The target is a Rap1a immunity protein domain-containing protein from Enterobacterales.

Target sequence: MGFTMKKTLALFSALIPLYSVAGFYNGNDLDYWASSLSKSNKGLPLTASNESDASAFQGYVAGVYDTGEGVLFCPPERSALKQMTDIVTDYLIKHPEKRNAQGADLVSIALSEKFPCKK

Starting nanobody, numbered sequentially along the chain: QVQLVESGGGSVQAGGSLRLSCAASGSTSSIKIMAWFRQAPGKGREGVAVIDRGIHYADAVKGRFTISQDNAKNTLYLQMNSLKPEDTAMYYCAALPGFLFSNAYFDPVLYQYWGQGTQVTVSS

Folding the sequences together gives this model.
Amino acid sequence: MGFTMKKTLALFSALIPLYSVAGFYNGNDLDYWASSLSKSNKGLPLTASNESDASAFQGYVAGVYDTGEGVLFCPPERSALKQMTDIVTDYLIKHPEKRNAQGADLVSIALSEKFPCKK
Amino acid sequence: QVQLVESGGGSVQAGGSLRLSCAASGSTSSIKIMAWFRQAPGKGREGVAVIDRGIHYADAVKGRFTISQDNAKNTLYLQMNSLKPEDTAMYYCAALPGFLFSNAYFDPVLYQYWGQGTQVTVSS
């Protein structure tokens, strides 16, 4: 009985496609910050940390908006930042499985879904 | 609300060619990135080719596969030449309603719309 049961179970680690999660912040960071902005919008008491986190979310979304508006997504003229942060917050709530992705990608996807540019 | 339907799969011998098609219907004006993924038995879904503002190929298919699209017909194509047994997989069309800042265009988690898949079998 000379069956050598060589381990034919090869390594599974070598086949993962290369994709980047680079960037300073991911969707989990954004979701955490967005919860502080939601508290502020509801008039709930905020700590200094909550105020900082809410401002981080607003700044992050505004930065991506200013970079991508008219190119990646096409909202109406003079769209309010609050509308954009509301859209991104809702997207993060609805898609927890995507939160490991880069934050800027998630903002771009959320805004592009609501405000596609014409072809 | 986008539907994707793949076609063109089948069985071929090694060295042969197949052309896959993916017809998109519904709210297709929102789609900015389209891609082909594949899944071999017992493996995860892997990126094959992506059209965003550029074109990207997995290393394993460069020079053999060509992705293209016909915007007038909302159809994505994958021309597969010089097929190898290693190309045997279920091939999926996928779509994303936005562009990416990163190079994560092969991450299947990001894709919102998926077809049912079409089987490609390459025999030696």

Every structure and effect described here comes from a computed prediction of the interface, not from measurement.

## Round 1

We begin with I31Q + F101I, and the modelled interaction gets stronger. In CDR3, Ile101 keeps phenylalanine's contacts with target Thr67, Leu72, Ala104 and Ser108, and its backbone hydrogen bond to Asp105, but no longer reaches Val64. This largely nonpolar patch apparently needs no aromatic ring.

CDR1 position 31 has no stable partner before or after. The binder also shifts, gaining backbone hydrogen bonds to target Lys98, Ile109 and Ser112. We cannot credit either mutation alone, and both enter the parent sequence.

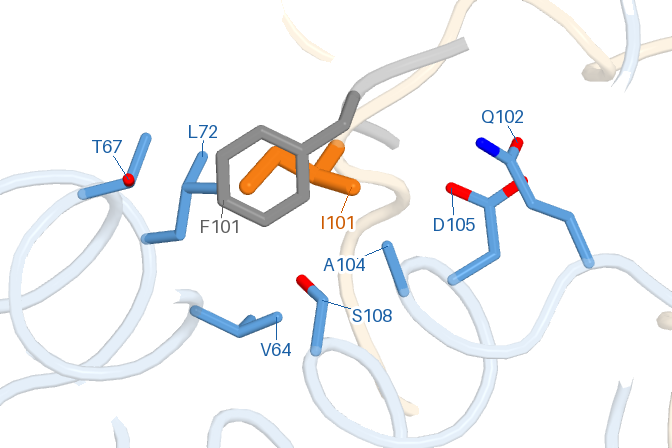
F101I near target Val64, Thr67, Leu72 and Asp105, with the old side chain gray, the new one orange and target residues blue. In every panel, a dashed line is a polar contact in that particular model; the description keeps to bonds found in a majority of the models.

## Round 2

With L100F + D107W, the modelled interaction becomes much weaker. The binder's Leu100 rests against target Asp105 and Ile109, while its Asp107 only grazes target Ala101. Two larger rings may crowd CDR3, but the variant cannot be placed reliably, so we have no contacts to check.

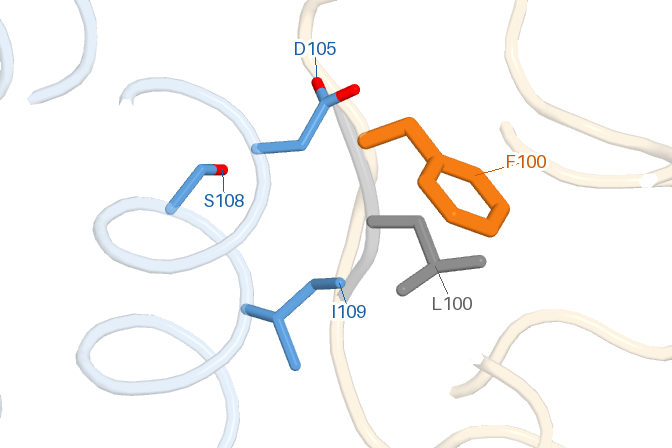
L100F beside target Asp105, Ser108 and Ile109.

## Round 3

Next comes S30D + F99L, which strengthens the modelled interaction. The binder's Leu99 preserves the backbone hydrogen bonds to target Ser108, Ile109 and Ser112, and adds packing against Leu72. A better hydrophobic fit is plausible, although Asp30, with no lasting contact of its own, could contribute indirectly from CDR1. We carry both forward.

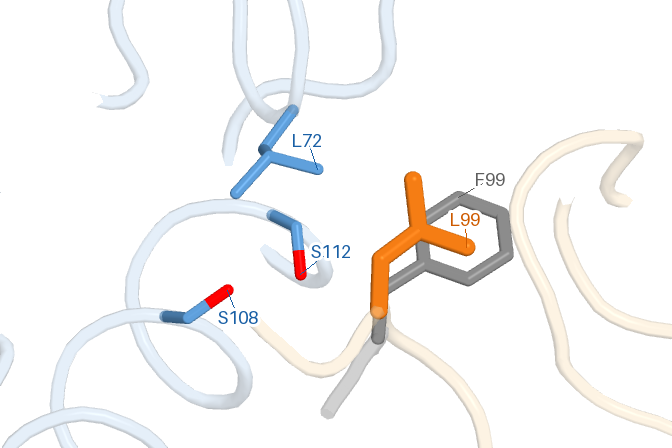
F99L with target Leu72, Ser108 and Ser112.

## Round 4

D30E + G98N leaves the modelled interaction far weaker. Glu30 just brushes target Lys119, and Asn98 leans on target Ile109. The binder moves, and its Gln31 loses contacts it has by now acquired: hydrogen bonds to the backbone of target Leu72 and Ser112, and packing against Pro116. Perhaps CDR3 needs glycine's small size or flexibility here.

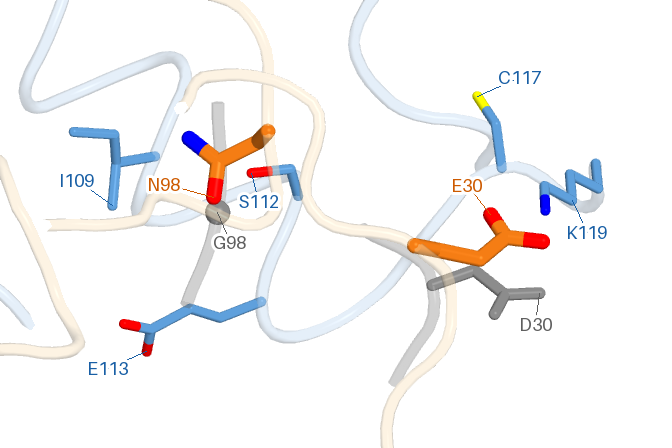
G98N and D30E, with target Ile109, Ser112, Glu113 and Lys119.

## Round 5

After P97V + I101L, the modelled interaction is much weaker. Val97 largely gives up proline's contact with target Glu113. Leu101 still meets target Leu72 and Ala104, but stops packing against Thr67, Asp105 and Ser108. Leucine and isoleucine are the same size, so branching may matter, as may the loss of proline's rigidity.

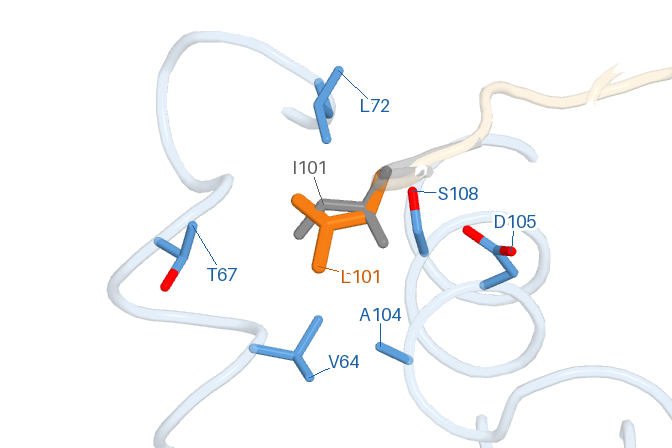
I101L among target Thr67, Leu72, Ala104, Asp105 and Ser108.

## Round 6

Now take Q31I + Q112K: the modelled interaction weakens sharply. In the parent sequence, Gln31 hydrogen-bonds to the backbone of target Leu72, Ser112 and Cys117. Isoleucine has no side-chain amide to do that, and it disengages. The binder's Lys112 gains a salt bridge with target Glu113, which seemingly cannot compensate.

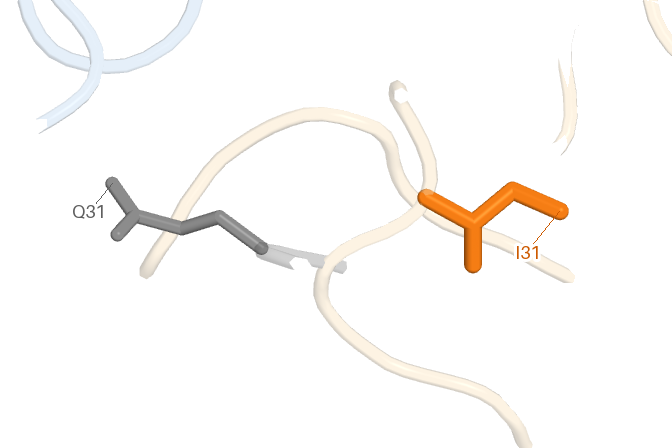
Q31I, with the old binder laid onto the new pose and no target residue near enough to draw.

## Round 7

Q31I + L99Y gives a weaker modelled interaction. Tyr99 keeps leucine's backbone hydrogen bonds and its packing against target Leu72 and Ser112. Ile31 again loses glutamine's bonds, and the binder's Pro97 leaves target Glu113. That points toward position 31, without isolating it.

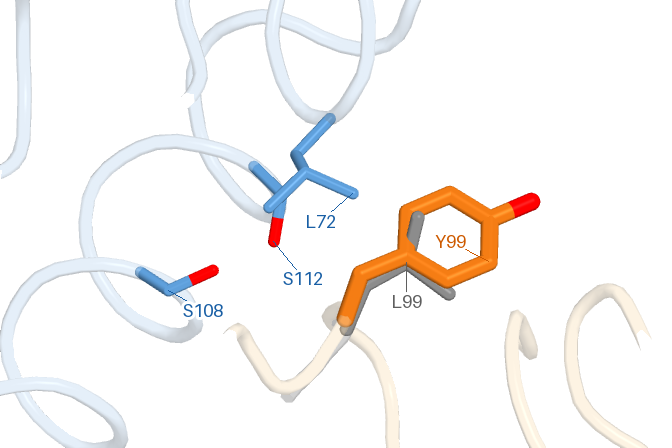
L99Y beside target Leu72, Ser108 and Ser112.

## Round 8

With Q31Y + D107F, the modelled interaction gets weaker. Phe107 settles against target Tyr19 and Ala101, where aspartate made little contact. Tyr31, however, finds no stable partner. Its hydroxyl can form hydrogen bonds, but the bulky ring probably cannot put it where glutamine's amide sits.

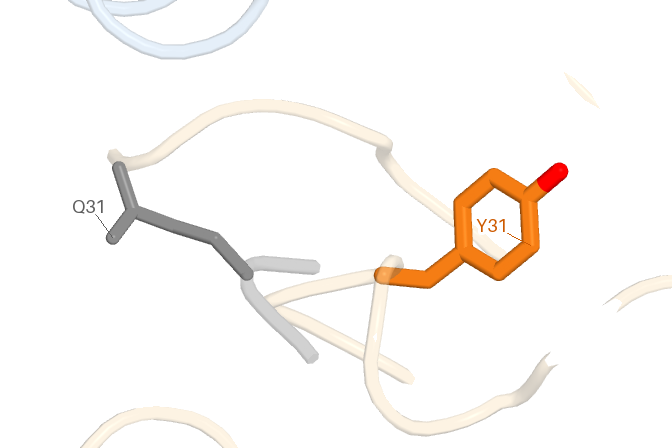
Q31Y, with the old binder overlaid on the new pose and no target residue within drawing range.

## Round 9

L100Y + A104R greatly weakens the modelled interaction. Before the change, the binder's Leu100 lies against target Asp105 and Ile109, and the binder's Ala104 skims target Tyr19, Val21 and Asp105. Afterward, no dependable arrangement emerges. This echoes round 2, suggesting that position 100 dislikes rings, though the long, charged arginine could also be responsible.

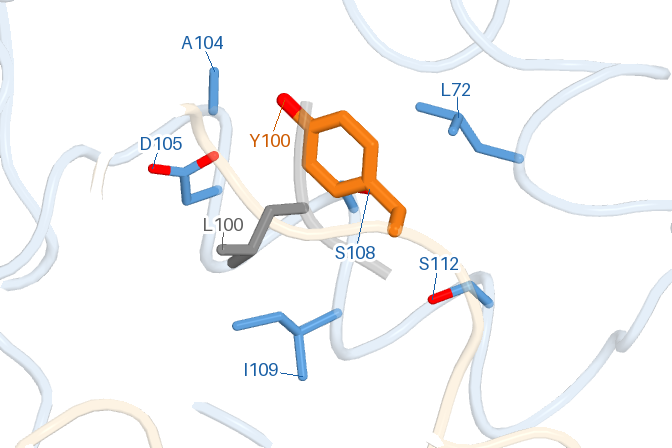
L100Y, laid onto the earlier design's pose, near target Asp105, Ser108 and Ile109.

## Round 10

S29D + L110W makes the modelled interaction stronger. The binder's Leu110 touches target Ala101 and makes a backbone hydrogen bond to Lys98. Tryptophan gives up that bond but spreads across target Lys98, Ala101, Asp105, Leu106 and Ile109. Its broad ring probably suits the exposed carbon atoms of this mostly helical surface.

The binder shifts, and CDR1 engages the target's tail. Binder Thr28 and Asp29 bond through their backbones to target Lys119, while Asp30 forms a salt bridge with target Lys118. Gln31 now hydrogen-bonds to the backbone of target Val71 and Cys117. Extra negative charge plausibly suits those two lysines. Either mutation may drive the gain, and both join the parent sequence.

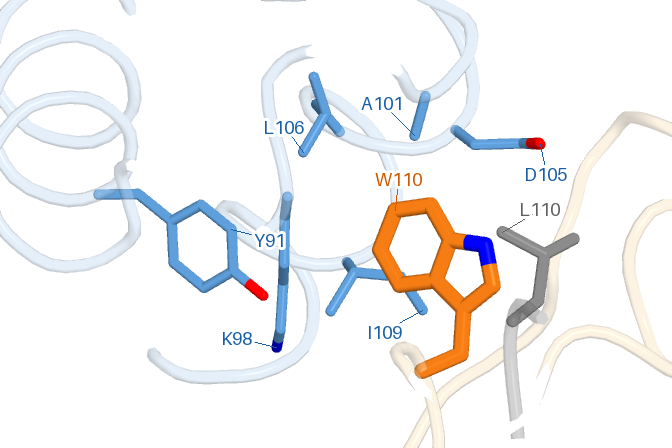
L110W with target Lys98, Ala101, Asp105, Leu106 and Ile109.

## Round 11

Under Q31L + L99Y, the modelled interaction turns much weaker. Tyr99 reproduces leucine's contacts with target Leu72 and Ser108. Leu31 lets go of target Val71 and Cys117, and the neighboring aspartates lose their links to target Lys118 and Lys119. Glutamine may therefore help hold this whole stretch of CDR1 in place.

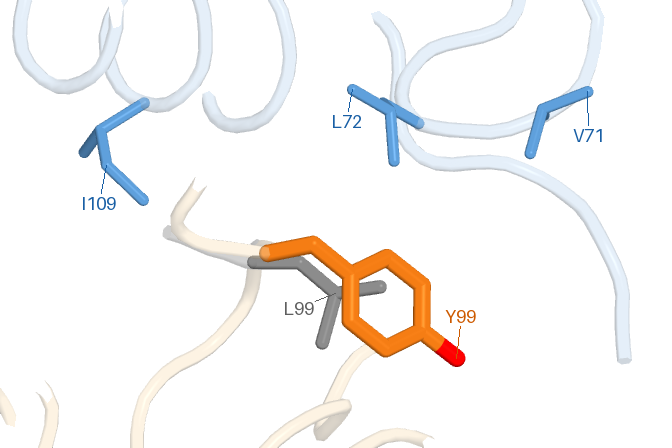
L99Y near target Val71, Leu72 and Ile109.

## Round 12

For D30N + G98S, we see a far weaker modelled interaction. Asn30 resembles aspartate but has no charge, and both the salt bridge to target Lys118 and the packing against Pro116 disappear. CDR1 also loses bonds to target Val71 and Lys119. Ser98 gains a hydrogen bond to target Ser112, yet replacing glycine may carry its own cost. As in round 4, we cannot separate these two positions.

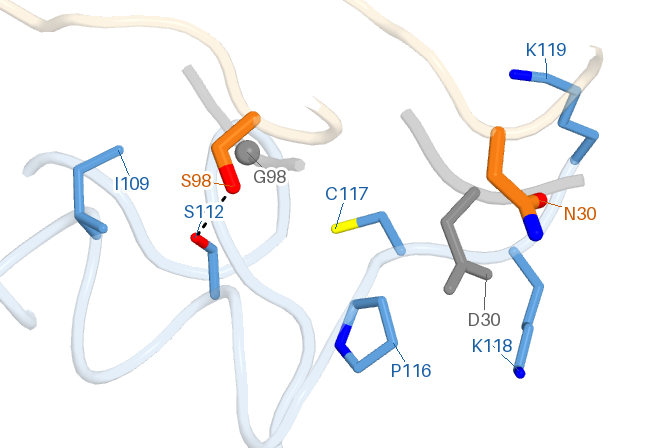
D30N and G98S, with target Ser112, Pro116, Lys118 and Lys119.

## Round 13

L96Y + F106W weakens the modelled interaction drastically. In the parent sequence, Leu96 sits against target Ile109, and Phe106 against target Tyr19. Both replacements are larger and might overfill those sites, but the variant's placement is too uncertain for contacts to explain the result.

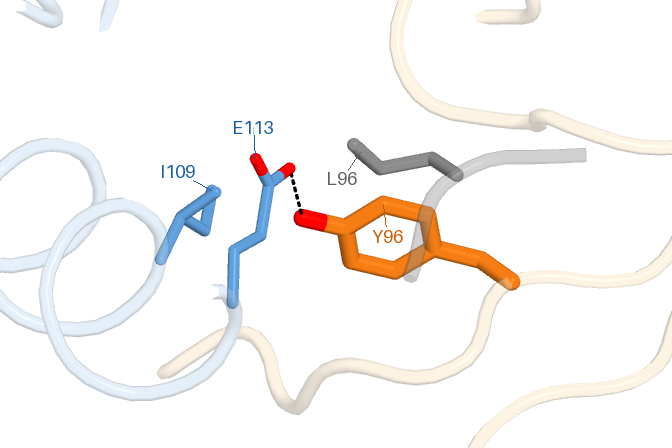
L96Y beside target Ile109 and Glu113.

## Round 14

With D59M + L99S, the modelled interaction ends up much weaker. Position 59, in CDR2, has no consistent target contact either way. Ser99 still touches target Leu72 and bonds through its backbone to Ser108, and now Ser112, but offers less nonpolar surface. Meanwhile, CDR1 loses contacts with target Pro116, Lys118 and Lys119, so the cost may lie in how the binder is seated.

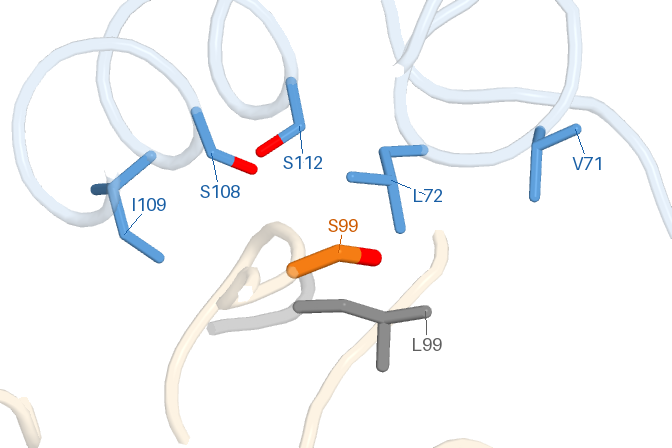
L99S among target Val71, Leu72, Ser108 and Ser112.

## Round 15

S102E + Y105K produces a far weaker modelled interaction. The binder's Ser102 hydrogen-bonds to target Asp105 through both backbone and side chain, whereas the binder's Tyr105 has no regular partner. Glutamate would put one negative charge beside another. Repulsion is a reasonable guess, but there is no trustworthy model of this complex to confirm it.

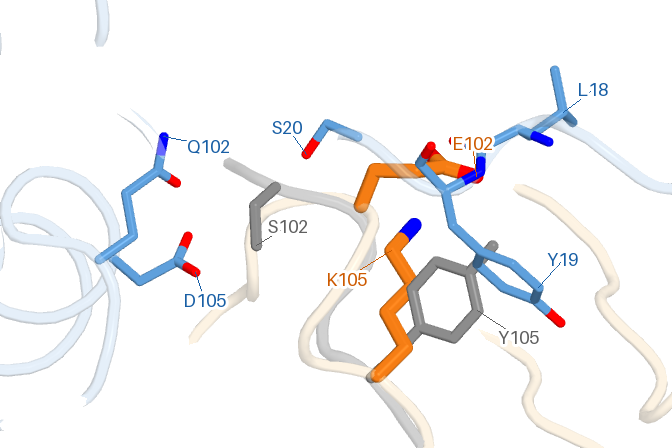
S102E and Y105K, laid onto the earlier design's pose, near target Tyr19, Gln102 and Asp105.

## What this target wants

The best design is the parent sequence from round 10, carrying S29D + S30D + I31Q + F99L + F101I + L110W. Its modelled interaction is far stronger than the starting nanobody's, and its interface is confidently predicted.

Final sequence: QVQLVESGGGSVQAGGSLRLSCAASGSTDDQKIMAWFRQAPGKGREGVAVIDRGIHYADAVKGRFTISQDNAKNTLYLQMNSLKPEDTAMYYCAALPGLLISNAYFDPVWYQYWGQGTQVTVSS

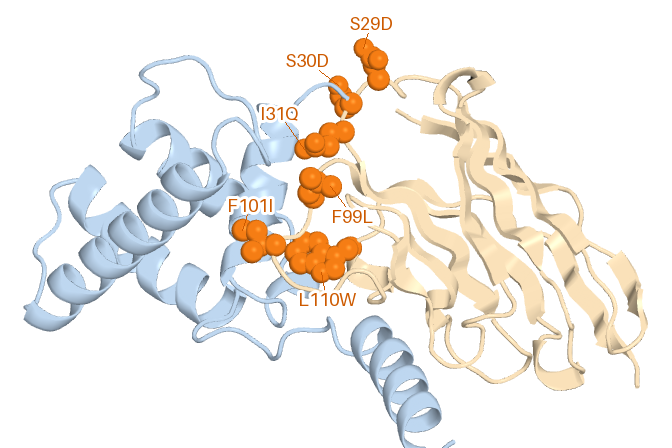
The whole final complex, with the target pale blue, the binder pale orange and side chains that differ from the start as orange spheres.

In CDR3, the predictions favor aliphatic side chains: Leu96, Leu99, Leu100 and Ile101 cover the surface around target Leu72, Ala104 and Ile109. The binder's small, polar Ser102 pairs with target Asp105. Rings have their place at binder Phe106, against target Tyr19, and at Trp110, which reaches from target Lys98 to Ile109.

In CDR1, they favor aspartates at 29 and 30 near the target's terminal lysines, and glutamine at 31 to bond with exposed target backbone.

They disfavor hydrophobic or aromatic replacements at binder position 31, aromatic rings at 96 and 100, an acid at 102, and the loss of Gly98. Because every mutation comes paired with another, each preference remains an inference. Across these rounds, a new local contact often accompanies a weaker modelled interaction when CDR1 loses its hold, so the predictions favor keeping both loops engaged.